# Shaping a helical minibinder against a hemerythrin-like protein

A tyrosine set among leucines and histidines marked the largely helical site on the target, a hemerythrin-like iron-binding protein from Fusibacter. A 64-residue minibinder lay against this surface with two helices. All structures and binding effects were computed rather than measured, and may be mistaken.

Target sequence: MLAWKREFEFGIPVIDDQHRRLIEIGGNLFELVNDDTRDDYFDEIVAMLRELEAYTVNHFEEEEALFDAVDYMGSMAHKFEHKIFVKKLEDFMSDLDAVDSNQKETLLNLLNFIADWLVLHIVKTDREYVPLLFAARK

Starting binder: MSEAEQLLERLERMLETLTEEIRELAKEAERTGDKELGRRIAEKAAAAQILIFLMIIVEIIKRQ

The two are predicted to dock like this:
Amino acid sequence: MLAWKREFEFGIPVIDDQHRRLIEIGGNLFELVNDDTRDDYFDEIVAMLRELEAYTVNHFEEEEALFDAVDYMGSMAHKFEHKIFVKKLEDFMSDLDAVDSNQKETLLNLLNFIADWLVLHIVKTDREYVPLLFAARK
Amino acid sequence: MSEAEQLLERLERMLETLTEEIRELAKEAERTGDKELGRRIAEKAAAAQILIFLMIIVEIIKRQ
């Protein structure tokens, strides 16, 4: 059961409040699922994925606006990566809407895709972004 | 261990790593006043939010 833990606190109040609220929402949904004897929560899962999609698009837009404000030279490559991810996410969401069978497998494939993308994005961005920012600060 | 359980364990490890990285960046930002560290923190925090979304979804799938 997912619950707020002190290990999740970054020490940045705005971010910690956002994460605490998300965990609370997830906990409420999990309790609802636990009280139900049926195994048909596909619509609720899709709704959560739509919330994730909306959050991700909004975050990318905020990040890109910040990059534009400081004339970050790598911003076009970063925006391209964001567009590719959003496009693939939209394609997966369309596949989910069309699936009558294998829903669990399709969902796990999507979740693994998102997790894999996060790993690659974080590692690649750290290697490309940080050196460029250091050089730009001179 | 099921595929959902394996994914959940992976996501938990990723979140723990990100949390530690953000804490270290926050300490460095306080010490140096480097504004670019705030940008890195924000990006990692967004990744953490996505991880939490995924963990919630995997918990529900695991019950199914």

Each trial edited the best binder so far, called the parent, and was compared with it.

## The middle of helix 2 and the flanking helix 1

Trial 1 combined A4I, T19M and F53M and was predicted to be tolerated, leaving the parent in place. Ile4 sat more firmly against target Leu108, and Met19 kept target Phe10, but Met53 lost the aromatic ring's contacts with target Met48 and Tyr55. Gains and losses may have cancelled.

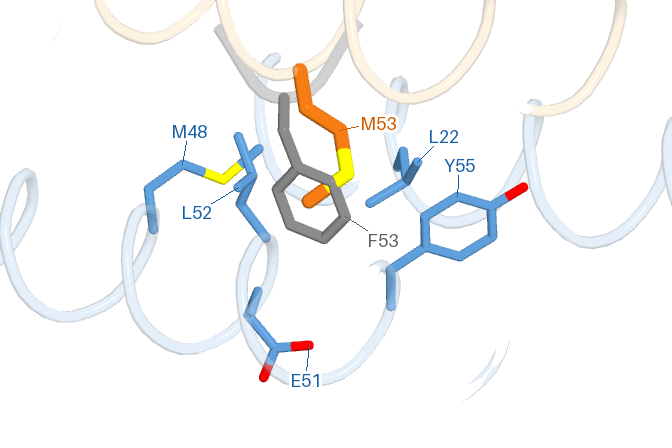
F53M beside target Met48 and Tyr55, with the old side chain gray, the new one orange and target residues blue. In every panel, a dashed line is a polar contact in that particular model; only those that persist from model to model count as bonds in the text.

Trial 2, Q49T, came out ahead in the prediction and became the parent. The shorter threonine retained target His19 and Leu22 while giving up Tyr55 in this model. A compact polar residue may have fitted more easily, although the contacts alone did not explain the gain.

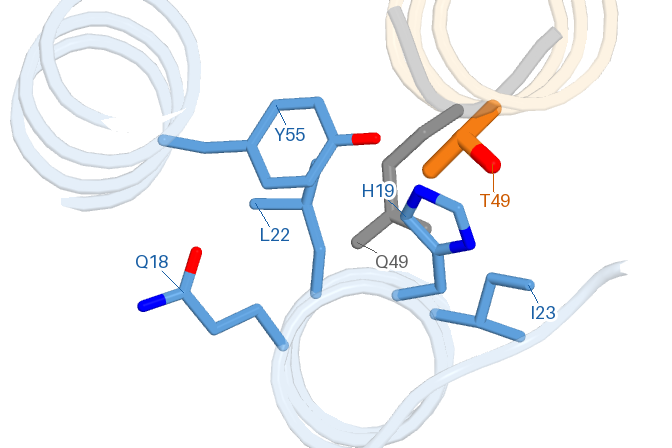
Q49T with target His19, Leu22 and Tyr55.

R10K, in trial 3, left predicted binding about level and was not kept. Lysine preserved the salt bridge to target Asp116 and exchanged contact with target Ala115 for a hydrogen bond to Asn112.

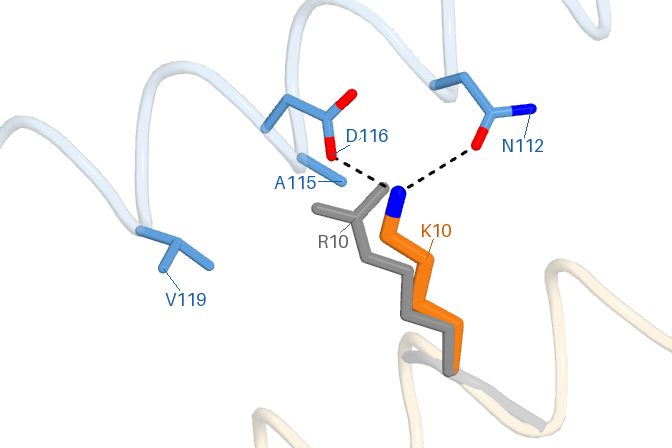
R10K with target Asn112, Ala115 and Asp116.

Trial 4 introduced E3F, I22T and A45Y and was predicted to bind far worse. Phe3 added target Asn112, Thr22 reached target Phe10, and Tyr45 spread across target Phe10, Ile12 and Ile15, where alanine had only grazed His19. Added contact was no guarantee of benefit: the large ring may have crowded the interface, though it was not tested alone.

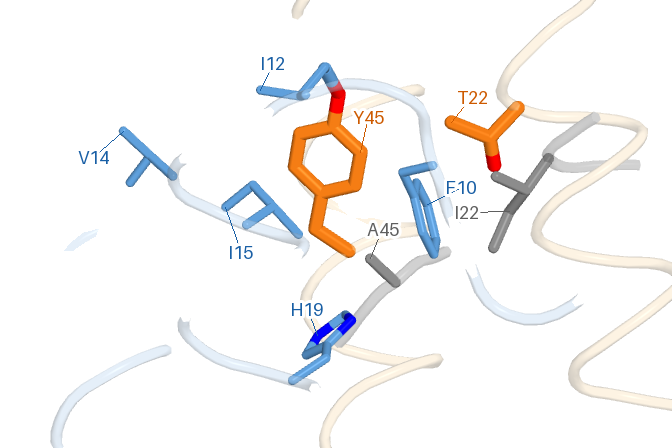
A45Y and I22T with target Phe10, Ile12 and Ile15.

With R23A and F53H, trial 5 came out behind in the prediction. Position 23 had no stable partner before or after, while His53 kept target Leu22 and Leu52 but lost Met48. A smaller, polar ring probably suited this hydrophobic patch less well.

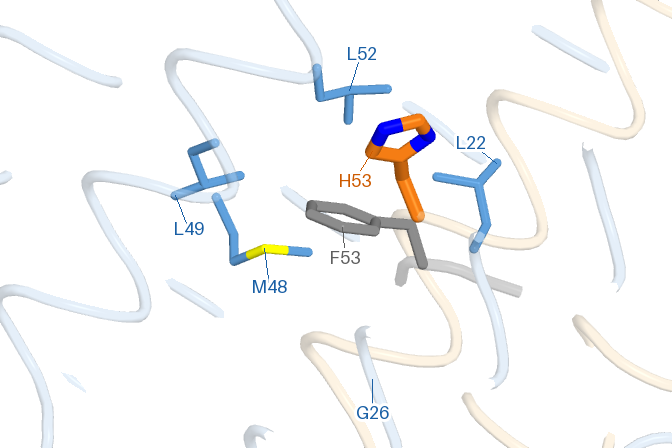
F53H with target Leu22, Met48 and Leu52.

## Along the length of helix 2

Trial 6, comprising K44R, L54M and I60A, was predicted to be advantageous, and all three edits were carried forward. Arg44 maintained the salt bridge to target Asp126. Flexible Met54 reached target Leu111 and Ala115 as well as Ile114, whereas Ala60 released target Phe30 and Val33 but kept Leu29 and Ile45. No single edit could be credited.

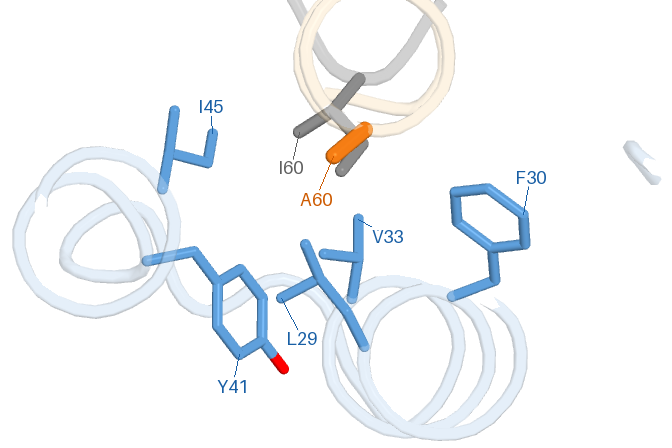
I60A with target Leu29, Phe30, Val33 and Ile45.

G38A, E43L and M54L were neutral in the prediction for trial 7, so the parent stayed. Position 38 remained without a partner. Leu43 removed a negative charge near target Glu63 and traded a hydrogen bond to target His121 for nonpolar contact with Ile122 and Thr125. Restoring Leu54 cost the contact with target Leu111.

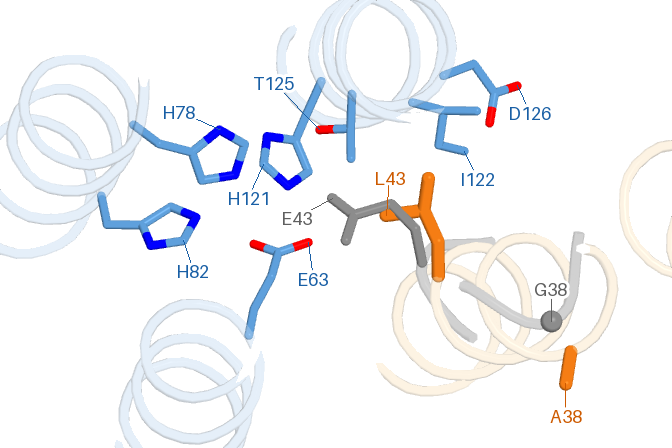
E43L and G38A with target Glu63, His121, Ile122 and Thr125.

Trial 8 carried A46S, I52V and I57P and was less likely to bind, by the model. Ser46 added a hydrogen bond to target His59, Val52 exchanged target Leu22 and Ile23 for Phe8, and Pro57 exchanged target Leu49 for Ile45. Proline lacks the backbone hydrogen that stabilizes a helix, making it a plausible but unproven cause.

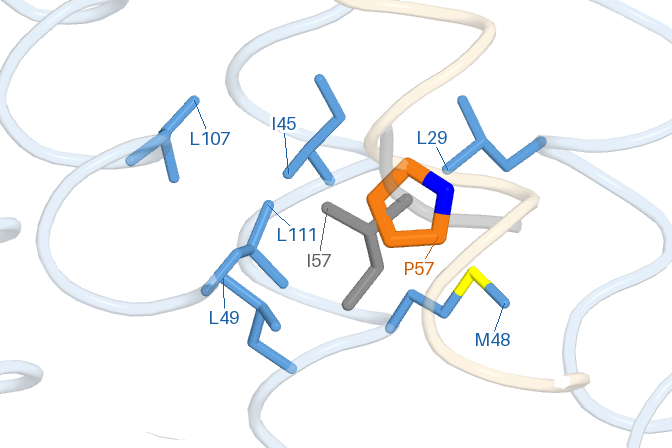
I57P with target Ile45, Met48, Leu49 and Leu111.

## Charged edges and neighboring hydrophobic patches

In trial 9, E16R made little predicted difference and was not retained. Glutamate had only brushed target Glu7, whereas arginine formed a salt bridge with it. The new positive charge also lay near target Lys5, possibly offsetting the attraction.

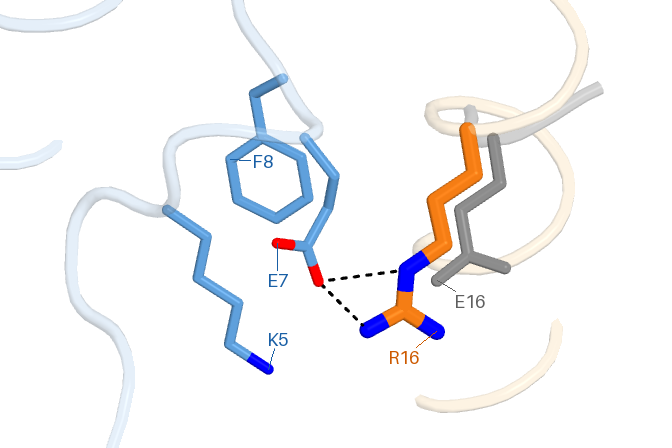
E16R with target Lys5, Glu7 and Phe8.

The R40L and F53L pair of trial 10 was predicted to be damaging. Leu40 touched target Tyr129 but could not preserve the salt bridge to Asp126. Leu53 kept target Leu52 and Tyr55 while losing Leu22, Met48 and Glu51. Either the missing charge or the narrower hydrophobic coverage could have been responsible.

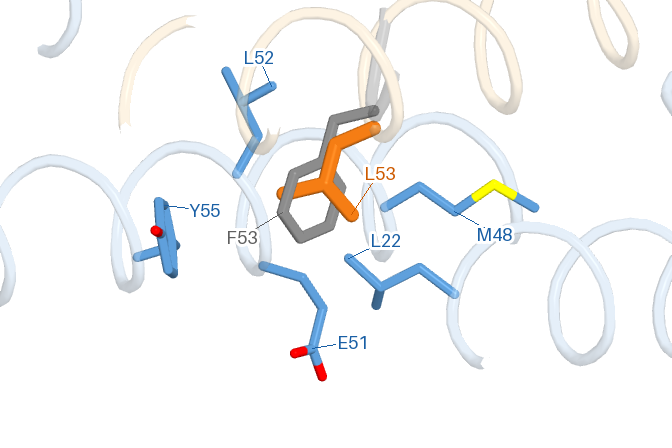
F53L with target Leu22, Met48, Glu51, Leu52 and Tyr55.

Trial 11 joined R10K, M14Q and E43M and was predicted to be tolerated, without displacing the parent. Lys10 still paired with target Asp116, and Gln14 kept target Val119, although both lost Ala115. Like leucine before it, Met43 gave up the hydrogen bond to target His121 and rested against Ile122 and Thr125.

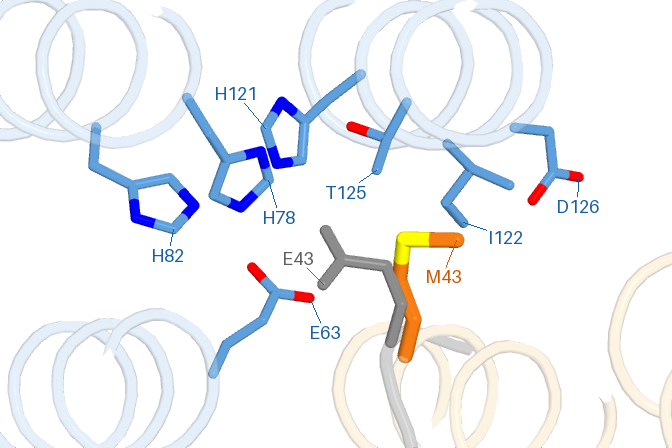
E43M with target Glu63, His121, Ile122 and Thr125.

R10Y alone, in trial 12, was predicted to bind worse. Tyrosine stayed against target Ala115 but lost the Asn112 hydrogen bond and the Asp116 salt bridge. Since lysine alone had been tolerated, positive charge appeared to matter more here than arginine's particular shape.

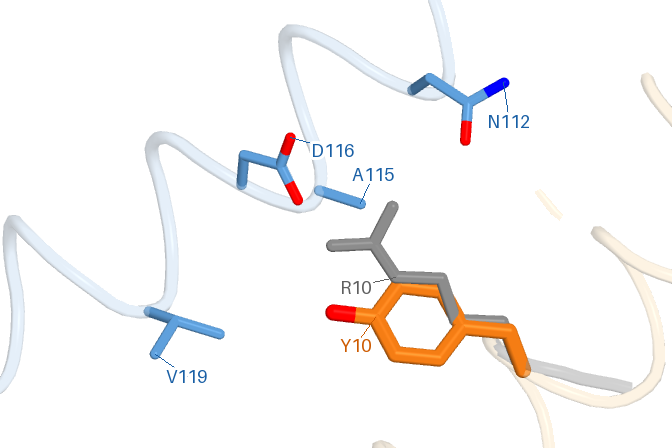
R10Y with target Asn112, Ala115 and Asp116.

Trial 13, with R10K, T19A and A60R, fell behind in the prediction. Lys10 again held its salt bridge, and Ala19 exchanged target Glu7 for Phe8. Arg60 left target Leu29, reached Phe30 and Tyr41, and paired with Glu44, while binder Thr49 and Phe53 lost contacts. The long arginine may have unsettled helix 2, but an effect of T19A could not be excluded.

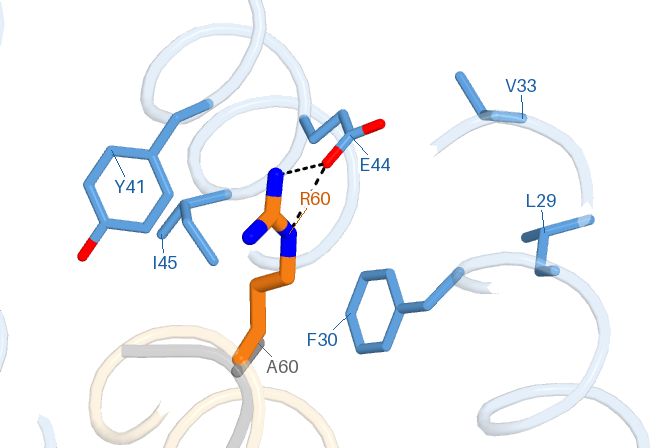
A60R with target Leu29, Phe30, Tyr41 and Glu44.

## The first turns of helix 2 and the adjacent helix 1

T19S and A46G made the binder of trial 14 more likely to bind, by the model, and it became the parent. Ser19 kept target Glu7 but released Phe10. Where alanine had rested on target His59, Gly46 only skimmed it and Tyr55. Binder Glu43 and Ile52 gained contacts, suggesting that less bulk let the helices settle, although the two edits were never separated.

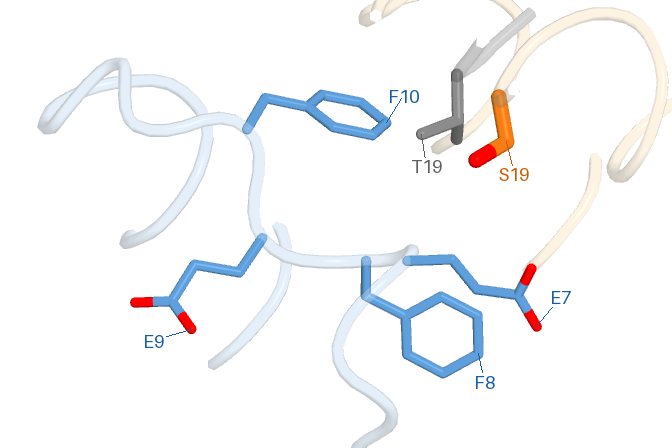
T19S with target Glu7, Phe8 and Phe10.

Trial 15 brought together L7S, R10L and R39I and was predicted to be damaging. The binder shifted on the target, with Ser7 meeting target Leu133 instead of Leu111 and Asn112. Leu10 lost the salt bridge to target Asp116, and Ile39 lost the one to Asp126, as did the unedited Arg40. Removing hydrophobic and charged anchors together probably allowed the movement.

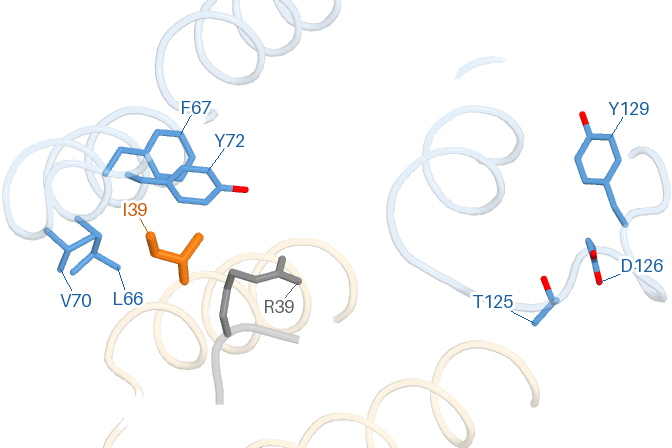
R39I with target Phe67, Tyr72, Asp126 and Tyr129.

In trial 16, A42N, E43K and A47K came out far behind in the prediction. Position 42 remained in marginal contact with target His59, and Lys43 touched target Glu63 but lost Ile122 and Thr125. Lys47 replaced a lightly contacting alanine and bonded to target His59 and Glu63. Fitting a long, charged side chain among these residues may have cost more than the bonds returned.

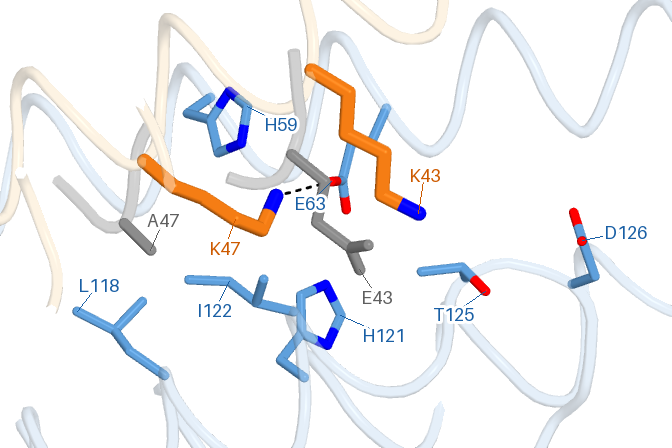
E43K and A47K with target His59, Glu63, His121 and Ile122.

Trial 17, A45S, was about even in the prediction and was not adopted. Alanine's contact with target Ile15 gave way to glancing contacts with Ile12, Ile15 and Tyr55. Together with the earlier tyrosine variant, this suggested a preference for small residues.

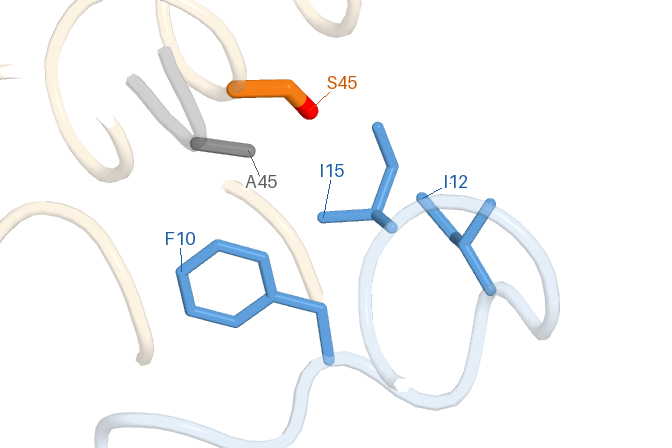
A45S with target Phe10, Ile12 and Ile15.

## The interface as a whole

The best design was that of trial 14, carrying T19S, K44R, A46G, Q49T, L54M and I60A. It was predicted to bind far better than the start, and its interface was modelled with confidence.

Final binder: MSEAEQLLERLERMLETLSEEIRELAKEAERTGDKELGRRIAERAGAATILIFMMIIVEAIKRQ

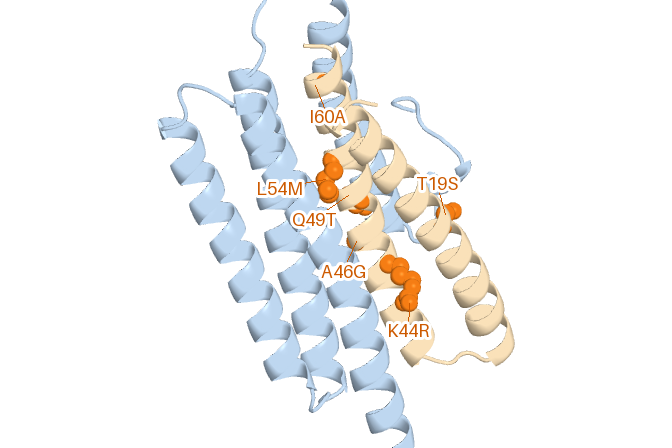
The final complex, with the target pale blue, the binder pale orange and side chains that differ from the start as orange spheres.

The predictions favored a hydrophobic face on helix 2, formed by Ile50, Leu51, Ile52, Phe53, Met54, Ile56, Ile57 and Ile61. At position 53, phenylalanine covered the target patch around Leu22, Met48 and Leu52 more fully than any replacement. On helix 1, Leu7 and Met14 extended the nonpolar surface. Positive side chains suited the acidic edges, with arginine or lysine at position 10 facing target Asp116, and arginines at 39, 40 and 44 facing target Asp126. Position 43 accepted glutamate, leucine or methionine.

The models also favored threonine at binder position 49 and small residues at 19, 45, 46, 47 and 60, though the evidence for small size came mostly from combined edits. With the same caution, they argued against bulk at 45, long positive side chains at 47 or 60, proline within helix 2, and giving up the salt bridges to the target's two aspartates.